# Minibinder swaps against a Variovorax prolyl 4-hydroxylase domain protein

The target was a protein from an unclassified Variovorax, annotated as containing a prolyl 4-hydroxylase alpha subunit Fe(2+) 2OG dioxygenase domain. Its site comprised helical surfaces, an exposed strand and acidic loops, faced by a helical binder of 94 residues.

Target sequence: MAGAAARRARATEFAWGAIQGQIVLPDEVAGAAREAGALAYAQAEAEEFCAESVVWLPDAAWMRLCEPLFPAGALLELGFVRTPGQRSRVYSTHGTDAHEDDEGSVFVLVLANDGLTFKQGRQSHRTAPGQWFVFNDRQTHLVKETARSSSYVFWHVPLSRM

Starting binder: MSEEKKSKRERFKERLEKEYELGLKLMKELSEEDKEKFGKMTAEEIRKLAVEVARKVFRERKRKGFGDLEENLIYGFAAMNALIYAKLDKVIDR

Co-folded model of the target and the binder:
């Protein structure tokens, strides 16, 4: 009886792309992310011929800020670890077309968002700064753009399942 | 091995990687004086300058007959990225 109750109390509610947690972003991280959002907007403004605007930001510049935020314990409870030897990146985008990628399991921590919506399957959320989720990038997904002057800045970390 | 079989997504990712790598190289070539100047600019000021730089680089390369359209866009965006990366370095170092 006690063992069953304890096991029920720990039941995992994982779903691909569902918000799994929240981190309070340090002011330094939040400030840097807002600055990076201007990058995606400036690129979109200058790049009239592109249907989609995504900018990779300097990895070394972000590692000091983002690495302490990695929720290793929570991810391990979900059955994930960082993929050894794979680099993480911070992206800035004003929206994407629907697409698939080839990394598999991916951790996303949103650092800034001006109202864009992440979508995959039944999941649809305006991801607040500090919220994180794990999604399967091989399944169709997108970040739905707003009208203009919007950015979705996020830390992207490849994961492996245990 | 065939370039013809790359997906649109793969070509897009390759473009981003080229812009990133060239942007980092160009940022490292900026003088410390220029990096300090960009660090002191507001986000709005650096954004406007970055757009101007991207357009100027693209137009000068086109005028001189360098590269095709895609290559000239990569150089323009890399130059813009170098300024933005210099600004971000100062924000992060604060």
């Amino acid at each position: 009886m006690a063992g069953a109750a304890a096991r029920r109390a720990r039941a995992t509610e994982f779903a691909w792309g569902a918000i799994q947690g929240q981190i309070v972003l340090p002011d330094e991280v939040a400030g840097a992310a807002r600055e990076a959002g201007a990058l995606a907007y400036a690129q979109a403004e200058a790049e009239e011929f592109c249907a989609e605007s995504v900018v990779w930001l300097p990895d070394a510049a972000w590692m000091r800020l983002c690495e302490p935020l990695f929720p290793a314990g929570a991810l391990l409870e979900l059955g994930f670890v960082r993929t050894p030897g794979q680099r993480s990146r911070v992206y800035s985008t004003h929206g994407t077309d629907a697409h698939e990628d080839d990394e598999g399991s991916v951790f996303v921590l949103v650092l800034a968002n001006d109202g864009l919506t992440f979508k995959q399957g039944r999941q649809s959320h305006r991801t607040a700064p500090g919220q994180w989720f794990v999604f399967n990038d091989r399944q169709t997904h997108l970040v739905k753009e707003t009208a203009r002057s919007s950015s979705y800045v996020f830390w992207h970390v490849p994961l492996s399942r245990m | 091995m065939s370039e013809e079989k790359k997906s649109k997504r793969e070509r897009f990712k390759e473009r981003l990687e080229k812009e990133y790598e060239l942007g980092l190289k160009l940022m490292k070539e900026l003088s410390e004086e220029d990096k300090e100047k960009f660090g002191k600019m507001t986000a709005e000021e650096i954004r406007k300058l970055a757009v101007e730089v991207a357009r100027k680089v693209f137009r000068e390369r086109k005028r001189k007959g360098f590269g095709d359209l895609e290559e000239n866009l990569i150089y323009g965006f890399a130059a813009m990225n170098a300024l933005i990366y210099a600004k971000l370095d100062k924000v992060i170092d604060r």

Every structure and every effect on binding was computed, not measured. Each candidate carried swaps made together in the incumbent, the best binder up to that point.

## Glu17 to Met, Ala43 to Lys, Leu73 to Ala

This candidate was a large predicted regression from the starting design. Binder Glu17 had rested on target Trp56 and formed salt bridges with target Arg87 and Arg89, which methionine cannot do. Binder Leu73 had covered target Phe49, while binder Ala43 grazed target Glu35. The candidate could not be placed reliably, so its new contacts were unknown.

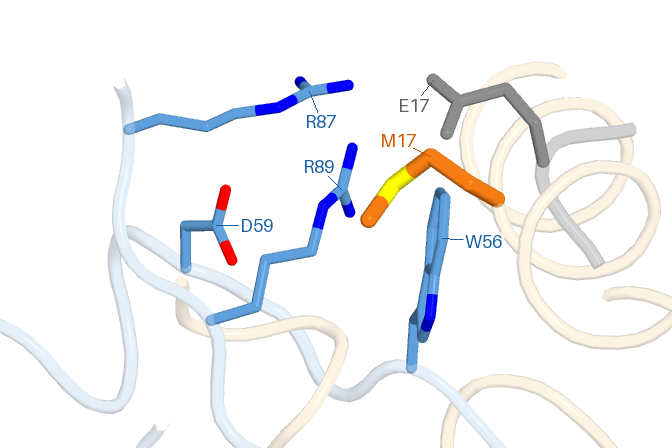
Glu17 to Met overlaid on the incumbent's pose near target Trp56, Arg87 and Arg89, with the old side chain gray, the new orange and target residues blue. Dashes in these pictures mark polar contacts in a single prediction; the text goes by what most predictions agree on, which may be fewer bonds.

## Phe12 to Lys, Arg47 to Lys, Leu88 to Trp

These swaps were predicted to destabilize the complex severely, leaving its arrangement uncertain. Binder Phe12 had lain against target Glu52 and Val54, and binder Arg47 had paired with target Glu45. Tryptophan may have been too bulky where binder Leu88 met target Glu35 and Ala36.

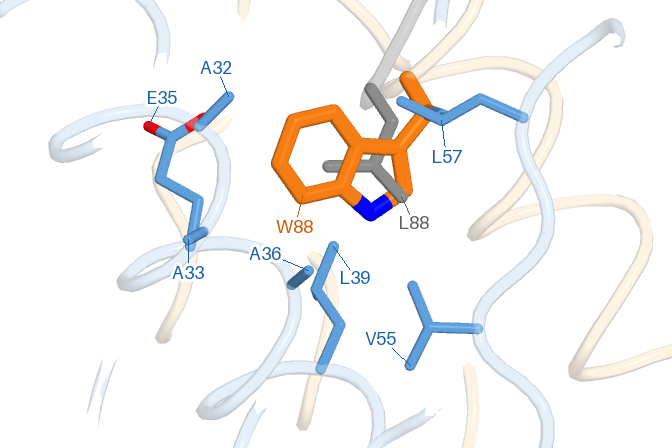
Leu88 to Trp beside target Glu35, Ala36 and Leu39.

## Arg9 to Trp, Met80 to Gly, Tyr85 to Asn

Following these swaps, modelled binding was greatly impaired, with no dependable pose. Binder Arg9 had bridged target Glu52 and Asp101 and hydrogen-bonded to target His99. Binder Met80 had covered target Ala42 and Gln43, and binder Tyr85 had hydrogen-bonded to the target's Trp56 backbone. Losing charge and packing together plausibly explained the result.

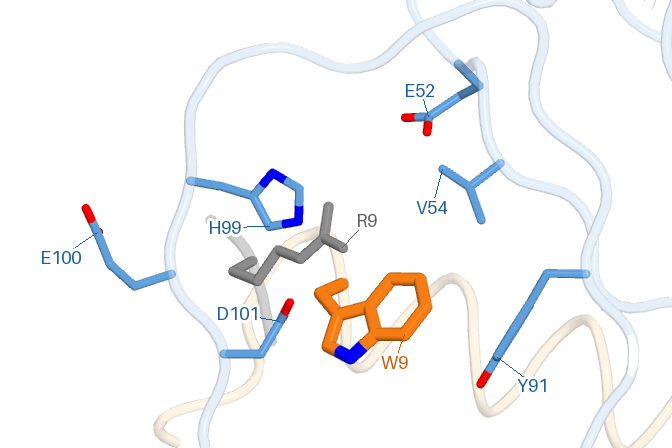
Arg9 to Trp among target Glu52, His99 and Asp101.

## Leu69 to Tyr, Asn81 to Phe, Lys87 to Tyr

With these swaps, the binder was predicted to bind more readily, and it became the incumbent. On the binder's fourth helix, Phe81 settled against target Val55, which asparagine had only brushed. Binder Tyr87 hydrogen-bonded to target Glu35 and lay against it and Leu39, whereas lysine had hardly reached Glu35. Binder Tyr69 newly grazed target Glu47. The rings probably filled loosely packed space, though their contributions were not separated.

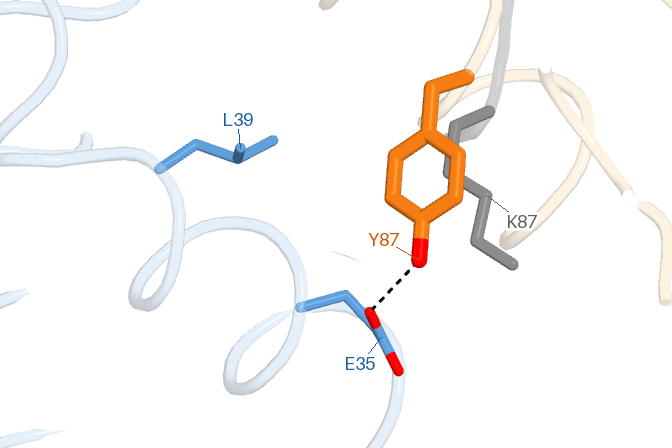
Lys87 to Tyr beside target Glu35 and Leu39.

## Glu17 to Phe, Phe77 to Met, Asp89 to Ser

This entry fell far below the incumbent in predicted binding. Binder Phe17 still touched target Trp56, but the salt bridge to target Arg89 was gone. Binder Met77 kept target Gln43 and exchanged Glu47 for Phe49, while binder position 89 stayed peripheral. Binder Glu19 also lost its hydrogen bond to target Gln43. New nonpolar contacts apparently did not repay these losses.

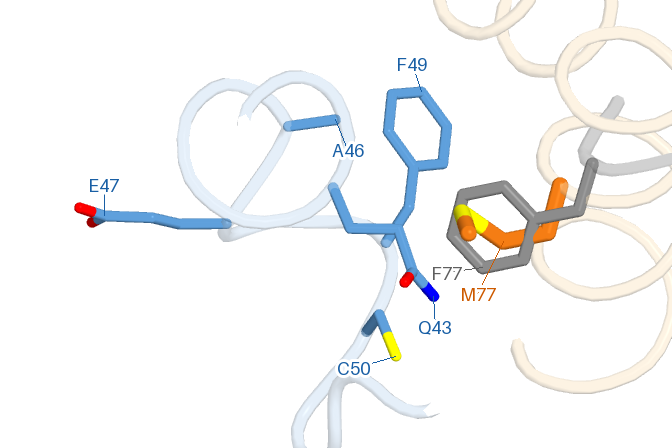
Phe77 to Met near target Gln43, Glu47 and Phe49.

## Leu16 to Ile, Arg47 to Gln, Ile92 to Leu

The computed outcome was a much less stable complex of uncertain geometry. Binder Leu16 had contacted target Val54 and Trp56, and binder Ile92 had contacted target Trp62 and Leu65. Altered branching may have spoiled either fit, and glutamine removed the charge that binder Arg47 offered target Glu45.

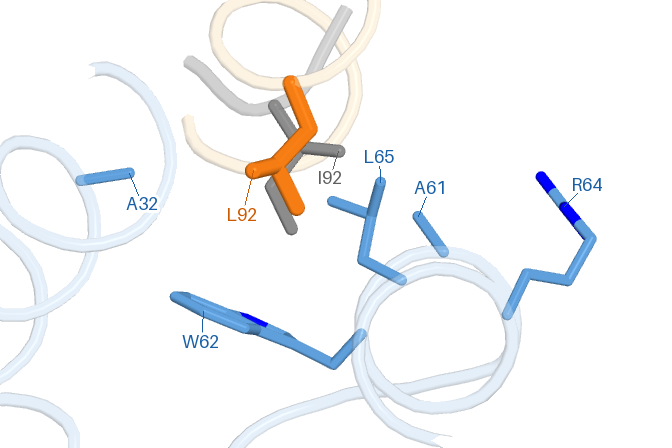
Ile92 to Leu near target Trp62 and Leu65.

## Lys13 to Leu, Glu17 to Arg, Phe81 to Met

After these swaps, predicted binding deteriorated sharply and no trustworthy pose emerged. Binder Lys13 had paired with target Asp101, and binder Phe81 had covered target Val55. Arginine at binder position 17 would face target Arg89 with a like charge. All the replacements of Glu17 had removed its negative charge, a possible shared cause.

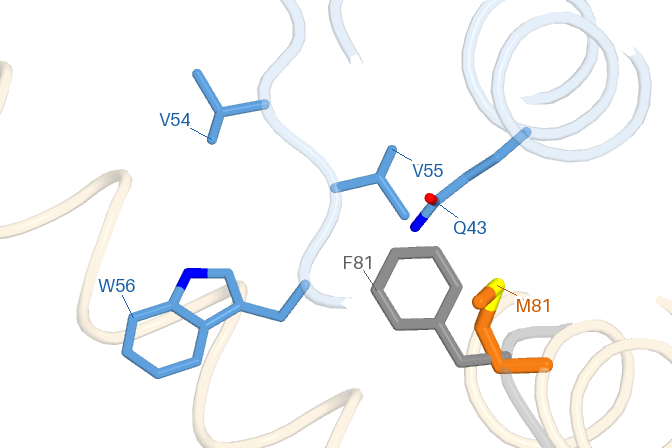
Phe81 to Met beside target Val55 and Trp56.

## Arg15 to Met, Phe81 to Pro, Tyr87 to Phe

The resulting binder was expected to bind far less readily, and its placement was unresolved. Proline probably disturbed the helix while removing the ring that covered target Val55. Phenylalanine lacked the hydroxyl that binder Tyr87 offered target Glu35. Binder Arg15 had only skimmed the target.

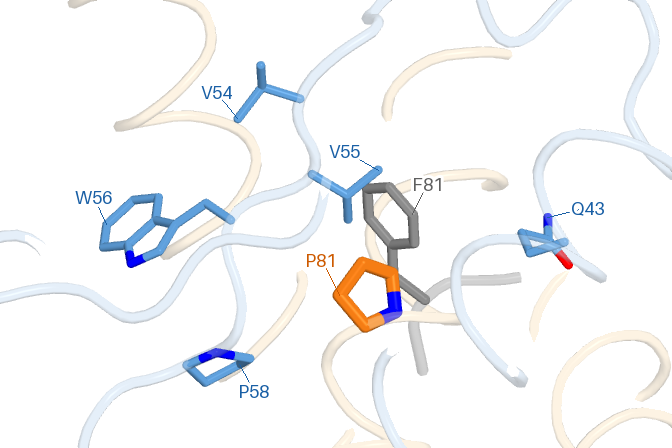
Phe81 to Pro near target Val54, Val55 and Trp56.

## Arg15 to Glu, Ile84 to Phe, Asp89 to Met

This candidate marked a steep predicted regression and yielded no reliable model. Binder Ile84 had fitted against target Leu39, where a ring may have crowded the neighboring helix. Binder Arg15 and Asp89 had made only glancing contacts, which explained little.

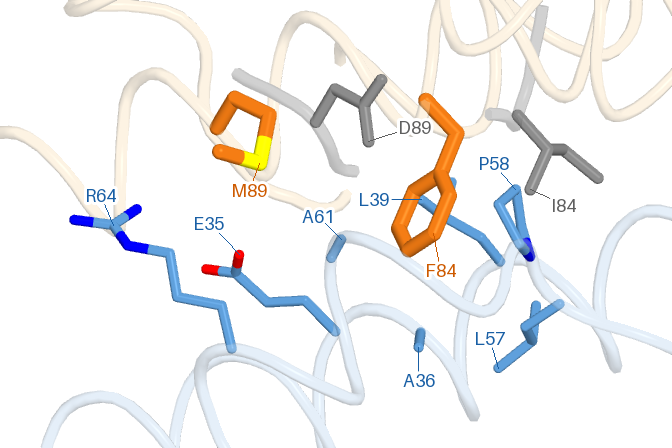
Ile84 to Phe and Asp89 to Met near target Leu39, Pro58 and Ala61.

## Glu19 to Arg, Ala54 to Val, Arg55 to Ala

Together these swaps were predicted to destabilize the complex. Binder Arg19 gained a salt bridge with target Glu47 but gave up glutamate's hydrogen bond to target Gln43. Binder Ala55 lost arginine's hydrogen bond to the target's Glu45 backbone, and binder Val54, like alanine, just brushed target Ala46. The new charge pair seemingly could not offset the losses.

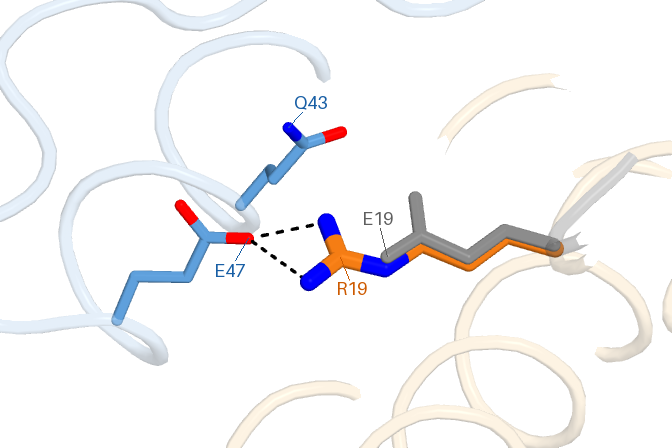
Glu19 to Arg near target Gln43 and Glu47.

## Arg9 to Trp, Phe77 to Leu, Tyr85 to Ser

Following these swaps, computed binding was heavily impaired and the pose doubtful. Binder Phe77 had lain across target Gln43 and Glu47. As before, tryptophan removed binder Arg9's charge beside the target's acidic loops. A small residue also replaced binder Tyr85 at target Pro58 both times, so either could have been responsible.

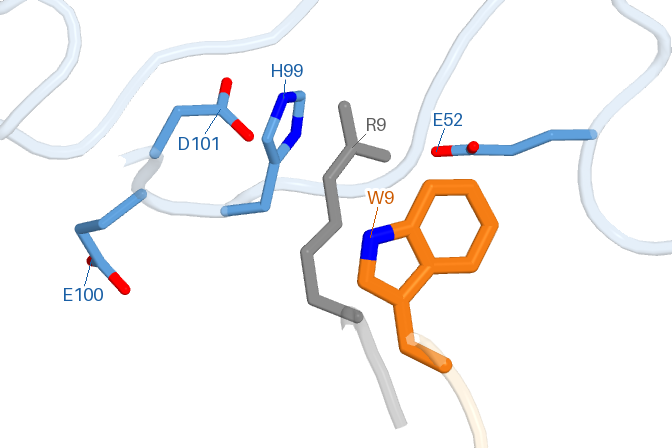
Arg9 to Trp overlaid on the incumbent's pose near target Glu52, His99 and Asp101.

## Lys13 to Glu, Val51 to Tyr, Leu88 to Phe

This binder was predicted to engage the target much less readily, with no settled orientation. Glutamate at binder position 13 would probably repel target Asp101. Binder Val51 had nestled against target Ala42, Glu45 and Ala46, and binder Leu88 against target Glu35, Ala36 and Leu39. Neither spot may have had room for a ring.

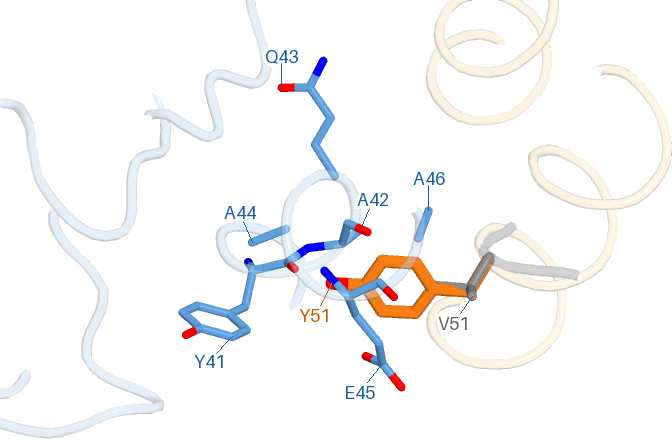
Val51 to Tyr overlaid on the incumbent's pose near target Ala42, Glu45 and Ala46.

## Arg15 to Gly, Leu24 to Val, Ala43 to Asp

This entry was a major predicted step back, without a credible pose. Glycine may have loosened the binder's first helix, and valine offered less reach than binder Leu24 had toward target Pro58. Aspartate at binder position 43 would sit near acidic target Glu35.

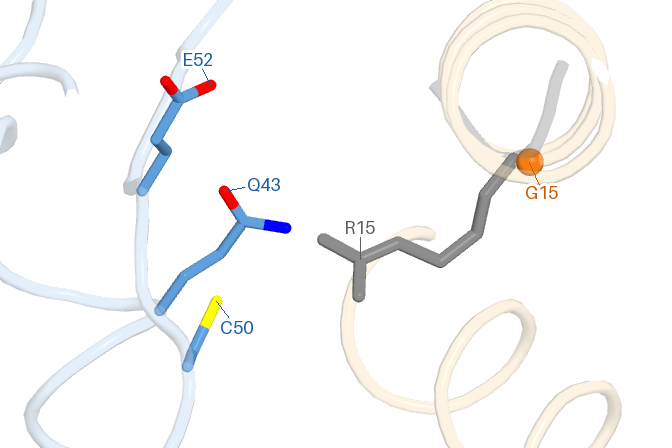
Arg15 to Gly overlaid on the incumbent's pose near target Gln43, Cys50 and Glu52.

## Ala43 to Arg, Tyr69 to Ala, Asp89 to Val

The modelled complex was strongly destabilized and its geometry ambiguous. All the original residues had touched the target only lightly, so lost contacts explained little. Binder Ala43 lay near target Glu35, Ala38 and Leu39. Lysine, aspartate and arginine there had each accompanied large declines, suggesting limited room regardless of charge.

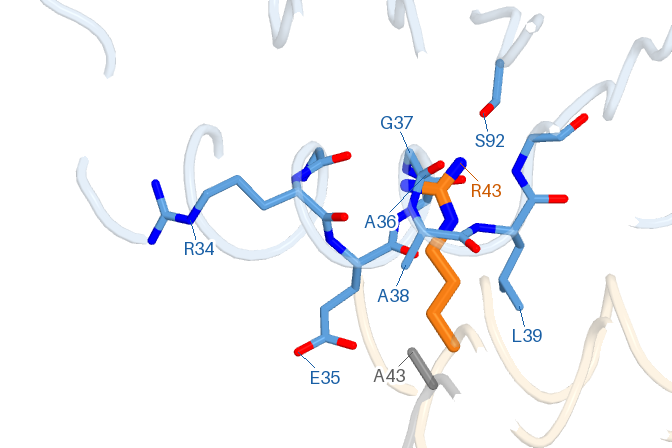
Ala43 to Arg beside target Glu35, Ala38 and Leu39.

## Ser7 to Thr, Leu16 to Glu, Arg63 to Glu

Following these swaps, predicted binding improved, and the candidate became the incumbent. Binder Glu16 kept leucine's contact with target Trp56 but lost Val54. Binder positions 7 and 63 had no lasting target contact before or after. Elsewhere, binder Glu17 regained its salt bridge with target Arg87 and binder Phe77 reached target Cys50, while binder Arg47 left target Ala42. A subtle repositioning may have helped, but the contacts did not identify which swap mattered.

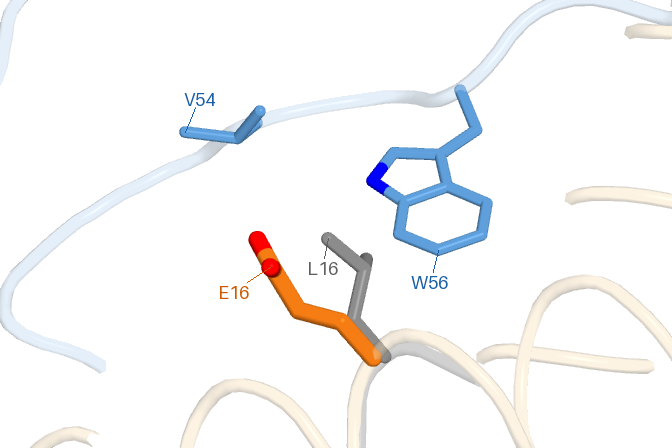
Leu16 to Glu beside target Val54 and Trp56.

## The resulting binder

That last incumbent was the best overall, with a confidently modelled interface and far better predicted binding than the start. It carried Leu69 to Tyr, Asn81 to Phe and Lys87 to Tyr, followed by Ser7 to Thr, Leu16 to Glu and Arg63 to Glu.

Final binder: MSEEKKTKRERFKEREEKEYELGLKLMKELSEEDKEKFGKMTAEEIRKLAVEVARKVFRERKEKGFGDYEENLIYGFAAMFALIYAYLDKVIDR

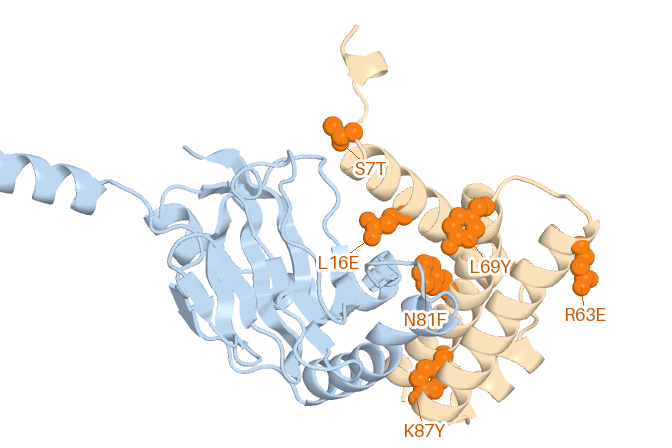
The whole final complex, with the target pale blue, the binder pale orange and side chains that differ from the start as orange spheres.

## What the predictions favored

Because swaps came in groups, preferences at single positions remained inferences. The predictions favored complementary charges: binder Arg9 and Lys13 toward the target's acidic patch of Glu52, Asp101 and Asp102, binder Arg47 toward target Glu45, and binder Glu17 toward target Arg87 and Arg89.

They also favored aromatic side chains along the binder's fourth helix: Phe77 at target Gln43 and Glu47, Phe81 at target Val55, and tyrosines able to hydrogen-bond at 69, 85 and 87, facing target Glu47, the Trp56 backbone and Glu35 respectively. Binder Tyr20 and Leu24 covered target Pro58. Against the target's helices, the preferred binder residues were alanine at 43 and the aliphatic Val51, Met80, Ile84, Leu88 and Ile92.

The changes to avoid, by these predictions, were removing or reversing the paired charges, enlarging binder positions 43, 51, 84 or 88, trimming the interface rings, and putting glycine or proline into the contacting helices.